Reworking an antibody against O58714

The starting design was an antibody Fv, the paired variable domains of a heavy chain (HC) and a light chain (LC). It sat, mainly by its HC loops, on a patch of helix and strand in the target, UniProt protein O58714. Nothing was tested at the bench: every structure and every effect on binding was predicted by a model.

Target sequence: MRVDLNSDLGESFGRYKLGLDEEVMKYITSANVACGWHAGDPLVMRKTVRLAKENDVQVGAHPGYPDLMGFGRRYMKLTPEEARNYILYQVGALYAFAKAEGLELQHVKPHGALYNAMVKEEDLARAVIEGILDFDKDLILVTLSNSRVADIAEEMGLKVAHEVFADRAYNPDGTLVPRGRPGAVIEDKEEIAERVISMVKDGGIRAINGEWVDLKVDTICVHGDNPKAVEITSYIRKVLEEEGVKIVPMKEFI

Starting design: VH: EVQLLESGGGLVQPGGSLRLSCAASGFTFSDYAMSWVRQAPGKGLEWVSSISGRGGYTYYADSVKGRFTISRDNSKNTLYLQMNSLRAEDTAVYYCAKDLRYYPSGDFDYWGQGTTVTVSS VL: QAVLTQPASLSASPGASASLTCTLRSGINVGTYEIYWYQQKPGSPPQYLLRYKSDSDKQQGSGVPSRFSGSKDASANAGILLISGLQSEDEADYYCMIWHSYAWVFGGGTKLTVL

Folding the sequences together gives this model.
């Protein structure tokens, strides 16, 4: 069994510092680097790409809505042309720093409200996928496991990594329970560990109402926001290795 | 081949205790959830308790909560059921069952032959 | 109020089909449940037959003949075990089971007689 571990990084901006990038980088295989629209700036982007290189972590673009004030978590209605070119621009911007460090990009993982909107809006999903294909058809799209977005990407000839979340409750239909609702976020590290093992070994998890949800598991989203999140990420990696799961970049098996 | 062998049954007075064991072989024990299911004489099946592959989650029937404790020792490939405060209604054959999944799923694909617990004065 | 209800007995002829029902109580809906089926012959432990949630989400037990199949009757709020081409060795007790309220719940069982 093989799995990728991904995390959102490079989210600092100007004088503001977000996350423990140096610490979490030790435990992941893929870095989703903010592209300067929802977070990050050119100096942060260059530093984050270099940090990934130093830790042998694969680099991907983490594009979002142009919403620094809302951290890309507020829905913005885009035309298909806007969505396509916003993605192309942001992927290209991050690529410039990757190339300067002698790296290629592995993947694209949309951020925040954009990620969630693609699950619900097929025209948006197609436009984002077109933007990725305009840049490089060999990139991997990271999207919600077993989503319609994953199907659309495959139809359009784009590689897909199915992403799961061990710290989030699922609805029976495979979508995530919105943050802020009771039980939506799991914080106990032993519970998170049991969930991640079930996702990998059983190919699924019980939804918030107890129903079974089938999940395809290519990559697991992990966090480095604070010391507790880094501890949980370290523990997830340890537990998966103890269970005989190989933790390797998604490009090695997608 | 998968084998499950229960032991530790016997005659016990009400209020007494017993510890059941289930020795497992023929599969990677820690990869699968395990369960105890009992059957009173002449009656149907009753689920008792389940435990995940690493033992991180345990579940109990209401009739046994607070009195029974399921556990496993993955280094010994052994499942346990500690039964305390036994009652006459706990009299049954106790089966060890293997799940198809790491998390308890109810696909009990292999069962032991059972061990008999009799609670009477 | 039993969560699952099964008829106590059922008789059918060799070569015929038997349809064993597992009815969920009012207030819970068969459409969202995985229905598990077990066979138990006298003097033996139970054996797993199959699990059925939908035609695209089902599991046959290892070595279980294809003449055993699962389905649901939404109007009756019931899981169904169909045994076609009945043979004398199919004479047994049959139990359904579901996961409900953080517990595995068995039905009372049906004794199938093949005459």
């Amino acid at each position: 069994m093989r799995v990728d571990l991904n995390s959102d990084l490079g989210e600092s901006f100007g004088r503001y510092k977000l996350g423990l990038d140096e610490e979490v980088m030790k435990y992941i295989t893929s870095a989703n680097v903010a592209c300067g629209w929802h977070a990050g700036d050119p100096l942060v982007m260059r530093k984050t790409v270099r940090l990934a290189k130093e830790n042998d972590v694969q680099v991907g673009a983490h594009p979002g809505y142009p919403d620094l004030m809302g951290f890309g978590r507020r829905y913005m209605k885009l035309t298909p042309e806007e969505a396509r070119n916003y993605i192309l621009y942001q992927v290209g911007a991050l690529y410039a720093f990757a190339k300067a460090e002698g790296l290629e990009l592995q993947h694209v993982k949309p951020h925040g409200a954009l990620y969630n909107a693609m699950v619900k809006e097929e025209d948006l999903a197609r436009a984002v996928i077109e933007g990725i294909l305009d840049f490089d058809k060999d990139l991997i799209l990271v999207t919600l496991s077993n989503s319609r977005v994953a199907d659309i990407a495959e139809e359009m000839g784009l590689k897909v990594a199915h992403e799961v979340f061990a710290d989030r409750a699922y609805n029976p239909d495979g979508t995530l329970v919105p943050r802020g609702r009771p039980g939506a976020v799991i914080e106990d590290k032993e519970e998170i560990a049991e969930r991640v093992i079930s996702m990998v070994k059983d190919g699924g998890i019980r939804a918030i109402n107890g129903e079974w949800v089938d999940l395809k598991v290519d990559t697991i989203c992990v966090h480095g926001d604070n010391p507790k999140a880094v501890e949980i990420t370290s523990y997830i990696r340890k537990v998966l290795e103890e269970e005989g799961v190989k933790i390797v970049p998604m490009k090695e098996f997608i | 081949e998968v084998q499950l062998l229960e032991s530790g049954g016997g005659l016990v007075q009400p209020g007494g205790s017993l510890r059941l064991s289930c020795a497992a072989s023929g599969f990677t024990f820690s990869d699968y959830a395990m369960s105890w299911v009992r059957q009173a004489p002449g009656k149907g099946l009753e689920w008792v308790s389940s435990i995940s592959g690493r033992g991180g989650y345990t579940y109990y029937a209401d009739s046994v909560k607070g009195r029974f404790t399921i556990s496993r020792d993955n280094s010994k490939n052994t499942l346990y059921l500690q039964m305390n405060s036994l009652r006459a209604e706990d009299t049954a054959v106790y089966y060890c069952a293997k799940d198809l999944r790491y998390y308890p799923s109810g696909d009990f694909d292999y069962w032991g032959q059972g061990t008999t617990v009799t609670v009477s004065s | 109020q039993a969560v699952l209800t099964q008829p106590a007995s059922l008789s059918a002829s060799p070569g015929a089909s038997a349809s064993l029902t597992c009815t969920l109580r009012s207030g819970i809906n068969v459409g969202t449940y995985e229905i598990y089926w077990y066979q138990q012959k006298p003097g033996s432990p139970p054996q797993y037959l199959l699990r059925y949630k939908s035609d695209s989400d089902k599991q046959q037990g290892s070595g279980v003949p294809s003449r055993f199949s699962g389905s649901k009757d939404a109007s009756a709020n019931a899981g169904i075990l169909l045994i076609s081409g009945l043979q004398s060795e199919d004479e047994a007790d049959y139990y359904c089971m579901i996961w409900h309220s953080y517990a595995w719940v068995f039905g009372g069982g049906t004794k199938l007689t093949v005459l």

Numbering runs sequentially along each chain, and residues without an HC or LC label are the target's. In the second HC loop, HC R54 lay against I197 and V239 and formed salt bridges with E242 and E243, while HC S52 and the backbone of HC G56 hydrogen-bonded to E194. In the third, HC Y102 rested along E194, I197, S198 and K201. Elsewhere, HC D31 paired with K201 and LC W99 leaned on R206. This design was the first reference, the best so far from which each round's swaps were made.

Round 1 combined HC G56K, HC Y57H and HC P104Y. If I had to sum up the prediction, it'd be far worse. The glycine had bonded to E194 and the tyrosine had covered E191 and E194, but the variant could not be placed reliably, leaving no new contacts to interpret.

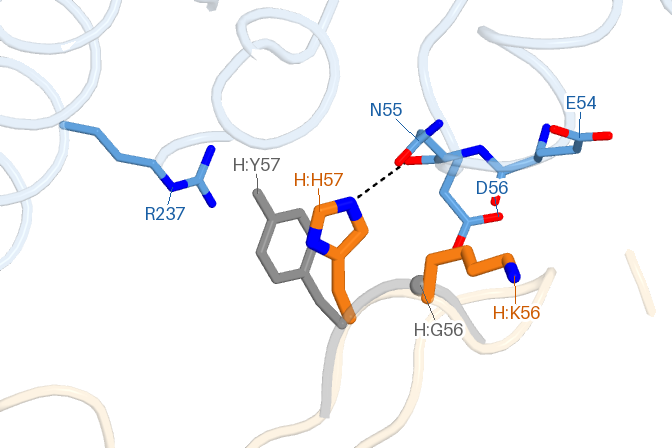
HC G56K and HC Y57H near target E54, N55, D56 and R237, with the old binder laid onto the new pose, old side chains gray, new ones orange and target residues blue. Dashes in these pictures mark polar contacts in a single prediction; the description keeps to bonds found in a majority of the models.

Round 2 tried HC Y57K, HC D107Y and LC S101R. Modelled with the target, this variant seemed a weaker binder. The lysine only grazed E194, giving up the tyrosine's broader contact, and the other positions had no lasting contact before or after.

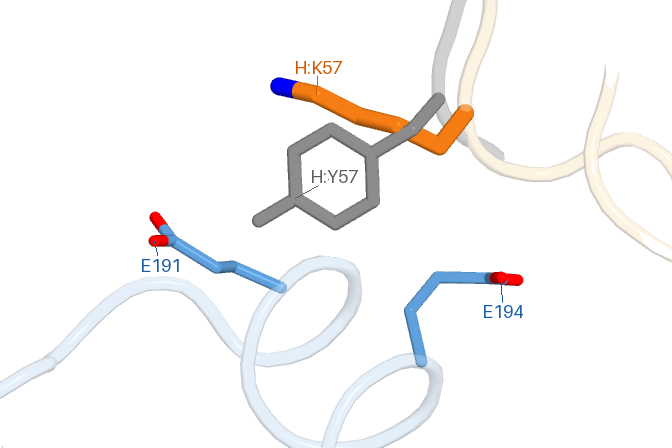
HC Y57K with target E191 and E194.

Round 3 joined HC Y57K and HC D107Y with HC S105T. Predicted affinity came out ahead, and this became the reference. The lysine rested on E194, and where the serine had brushed R206, the threonine sat against W212. Its extra methyl group plausibly suited that aromatic ring, although the absence of LC S101R also distinguished this round from the previous one.

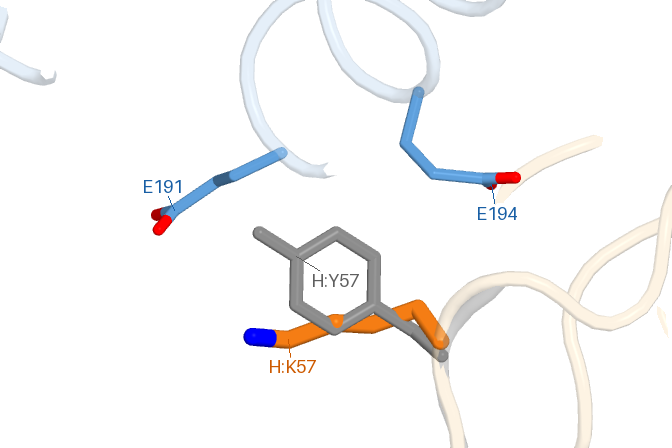
HC Y57K beside target E191 and E194.

Round 4 made HC T105S and HC Y107A. In a word, the prediction was worse. The serine's backbone hydrogen-bonded to R206, which apparently did not make up for leaving W212. The alanine may also have mattered, though neither it nor the tyrosine held on to the target.

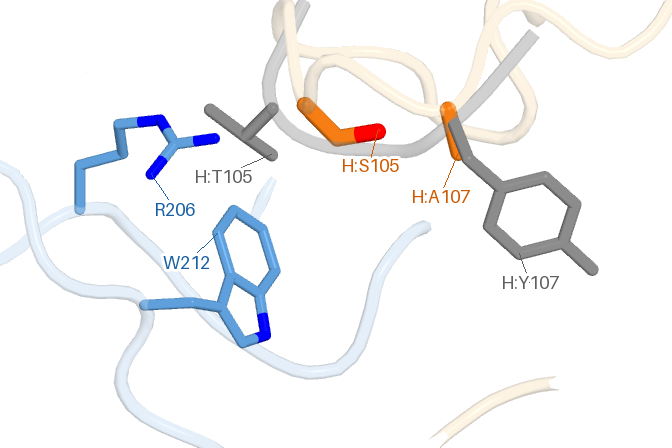
HC T105S and HC Y107A with target R206 and W212.

Round 5 brought HC S35H, HC T105S and HC Y107W. In the modelled complex, the variant seemed no different as a binder, so the reference stayed. Serine again lost W212 and merely skimmed R206. The other swaps may have compensated, but neither made a steady contact that would explain how.

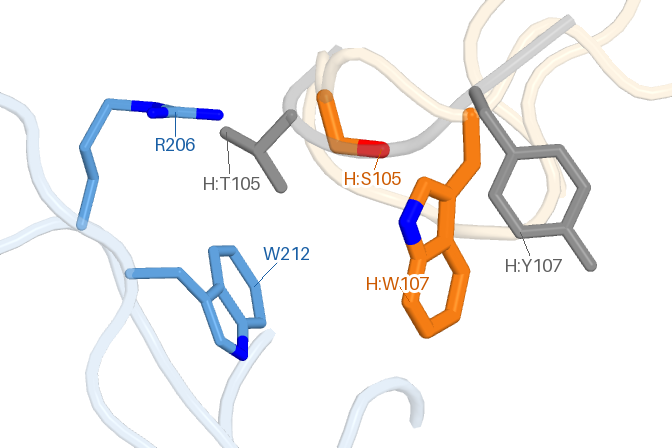
HC T105S and HC Y107W with target R206 and W212.

Round 6 paired HC G55S with HC T105S. Against the reference, predicted affinity fell far behind. The threonine that had met W212 was gone, and no dependable binding position emerged. The glycine had made no lasting contact, but glycine permits backbone turns that other residues resist, so it may have shaped the loop.

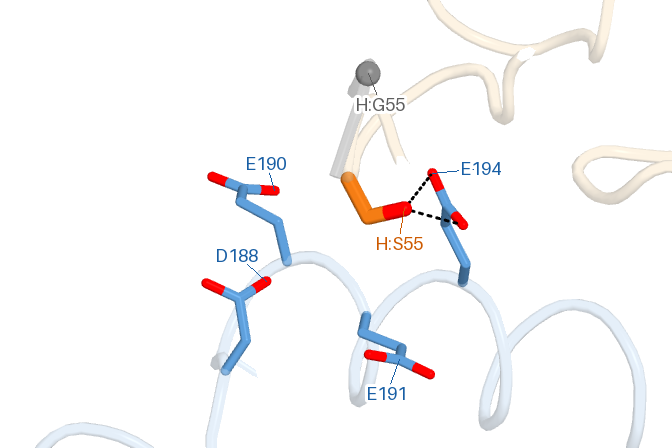
HC G55S near target D188, E190, E191 and E194, with the old binder laid onto the new pose.

Round 7 tried HC S35H and HC Y103W. My word for this prediction would be better, and it became the reference. The tyrosine had leaned on R206, whereas the larger tryptophan spread across E194, R195, S198 and W212, keeping the backbone hydrogen bond to D202. That coverage may have helped, though an indirect effect of the histidine could not be excluded.

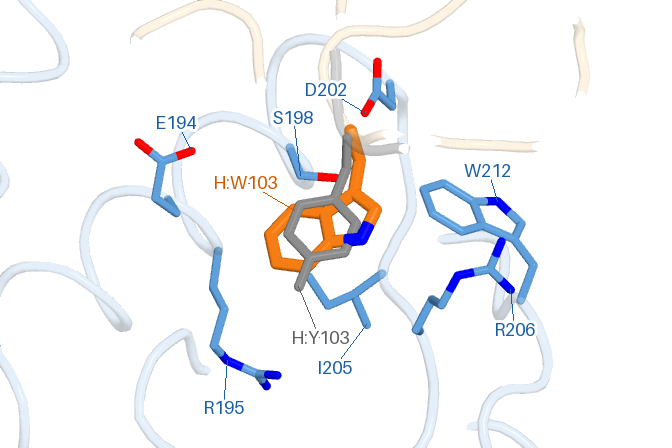
HC Y103W with target E194, R195, S198, D202, R206 and W212.

Round 8 made one swap, LC S101D. Modelled on the target, it seemed to bind about as well and was not kept. Neither side chain engaged the target. Elsewhere LC T32 settled against E211 while HC R54 left I197, perhaps an even trade.

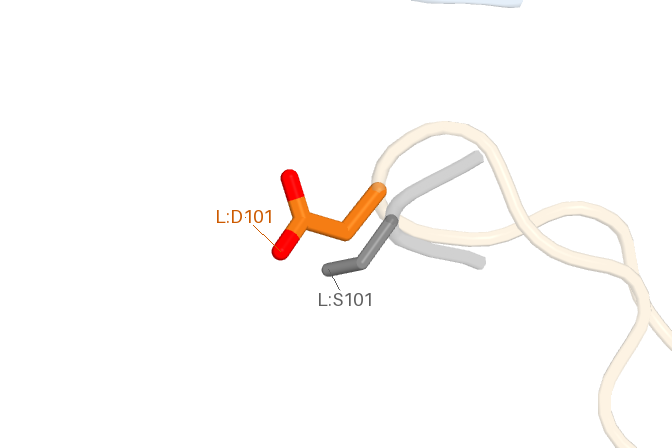
LC S101D, with no target residue near enough to draw.

Round 9 combined HC K57R, HC W103Y and LC Y102D. Computed affinity came out even, leaving the reference in place. Where lysine had only brushed E194, arginine lay against it and formed a salt bridge with E191. The smaller ring at HC 103 kept just S198 and the backbone bond to D202, so gains and losses may have cancelled. The aspartate found no steady partner.

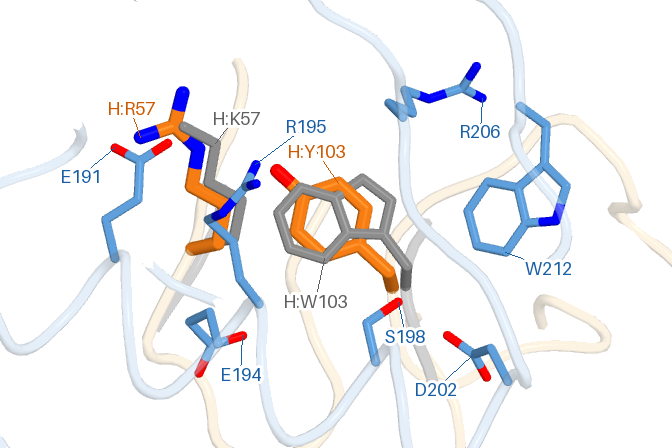
HC W103Y and HC K57R with target E191, E194, S198, D202 and W212.

Round 10 paired HC W103Y with LC Y102E. The one-word prediction was better, and both swaps entered the reference. The contacts did not explain it: the tyrosine covered less target than the tryptophan had, and LC 102 had no persistent contact either way.

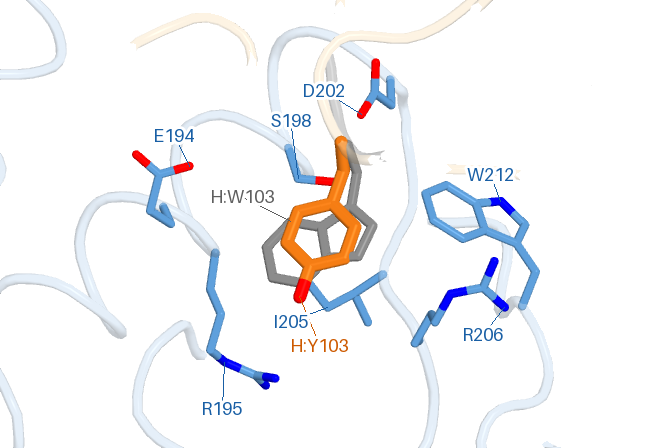
HC W103Y with target E194, R195, S198, D202 and W212.

Round 11 made HC T105S, LC K53Y and LC E102S. The modelled variant looked a far weaker binder. It lost the threonine's contact with W212 and a salt bridge from LC K53 to E211. The antibody sat differently, with the new residues near K246, M1 and E241, suggesting that the lost contacts had helped hold it in place.

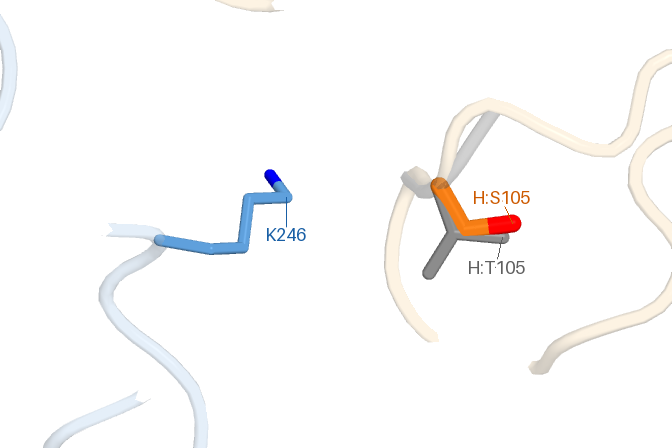
HC T105S near target K246, with the old binder laid onto the new pose.

Round 12 tried HC G56H and LC W104D. Expected affinity came out slightly behind the reference. The histidine rested on E190 and E194 but lacked the glycine's backbone hydrogen bond, and the aspartate lost the tryptophan's faint touch on R206. HC R54 also traded E242 and E243 for E190 and Y235, perhaps a slightly poorer arrangement.

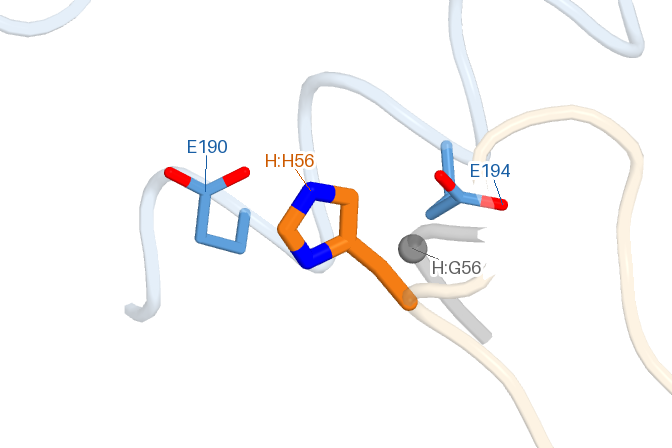
HC G56H with target E190 and E194.

Round 13 combined HC T105S and LC E102Y. Summed up in a word, the prediction was worse. Serine once more exchanged W212 for a glancing contact with R206, a plausible cost. LC 102 stayed unengaged, and its share could not be separated.

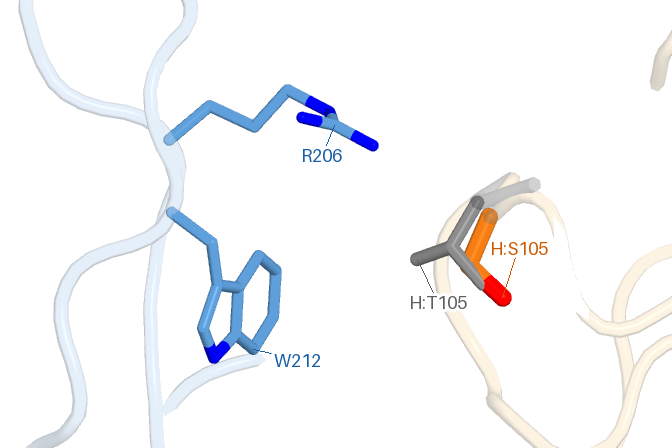
HC T105S with target R206 and W212.

Round 14 made LC K53R and LC E102Y. Modelled in complex, this seemed a much weaker binder. The contacts offered no reason, since arginine kept the salt bridge to E211 and even nestled against it, while neither residue at LC 102 steadily met the target.

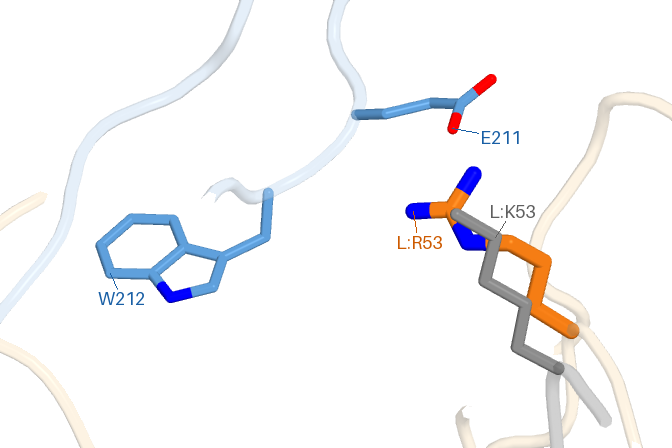
LC K53R with target E211 and W212.

The best design overall was that of round 10, predicted to bind far better than the start. It carried HC S35H, HC Y57K, HC S105T, HC D107Y and LC Y102E.

Final design: VH: EVQLLESGGGLVQPGGSLRLSCAASGFTFSDYAMHWVRQAPGKGLEWVSSISGRGGKTYYADSVKGRFTISRDNSKNTLYLQMNSLRAEDTAVYYCAKDLRYYPTGYFDYWGQGTTVTVSS VL: QAVLTQPASLSASPGASASLTCTLRSGINVGTYEIYWYQQKPGSPPQYLLRYKSDSDKQQGSGVPSRFSGSKDASANAGILLISGLQSEDEADYYCMIWHSEAWVFGGGTKLTVL

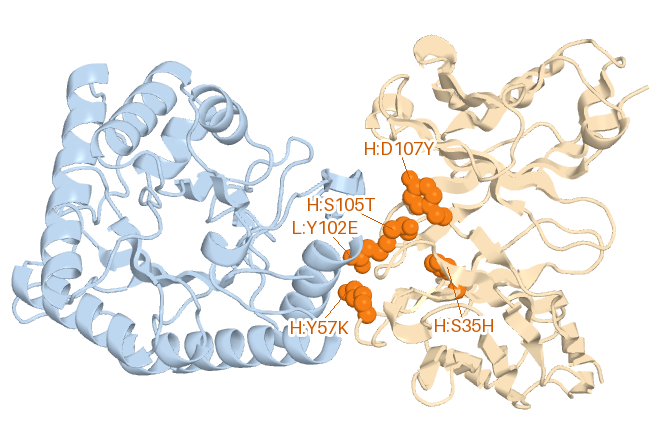
The whole final complex, with the target pale blue, the binder pale orange and side chains that differ from the start as orange spheres.

On this largely acidic patch, the predictions favored well-placed charges: HC R54 against E242 and E243, LC K53 against E211, and HC D31 against the basic K201. Aromatic residues filled the middle, with HC Y102 and HC Y103 lying along the helix and bonding to D202 through their backbones, and LC W99 resting on R206. Tryptophan also fitted at HC 103. HC S52, HC G56 and HC K57 gathered around E194, while HC R101 and HC T105 met W212.

The predictions also leaned toward threonine at HC 105 and glutamate at LC 102, though neither was tested alone and serine at HC 105 broke even once. They disfavored the combinations that replaced HC G55, HC G56 or LC K53, and showed no dependable benefit from simply adding positive charge or a larger side chain.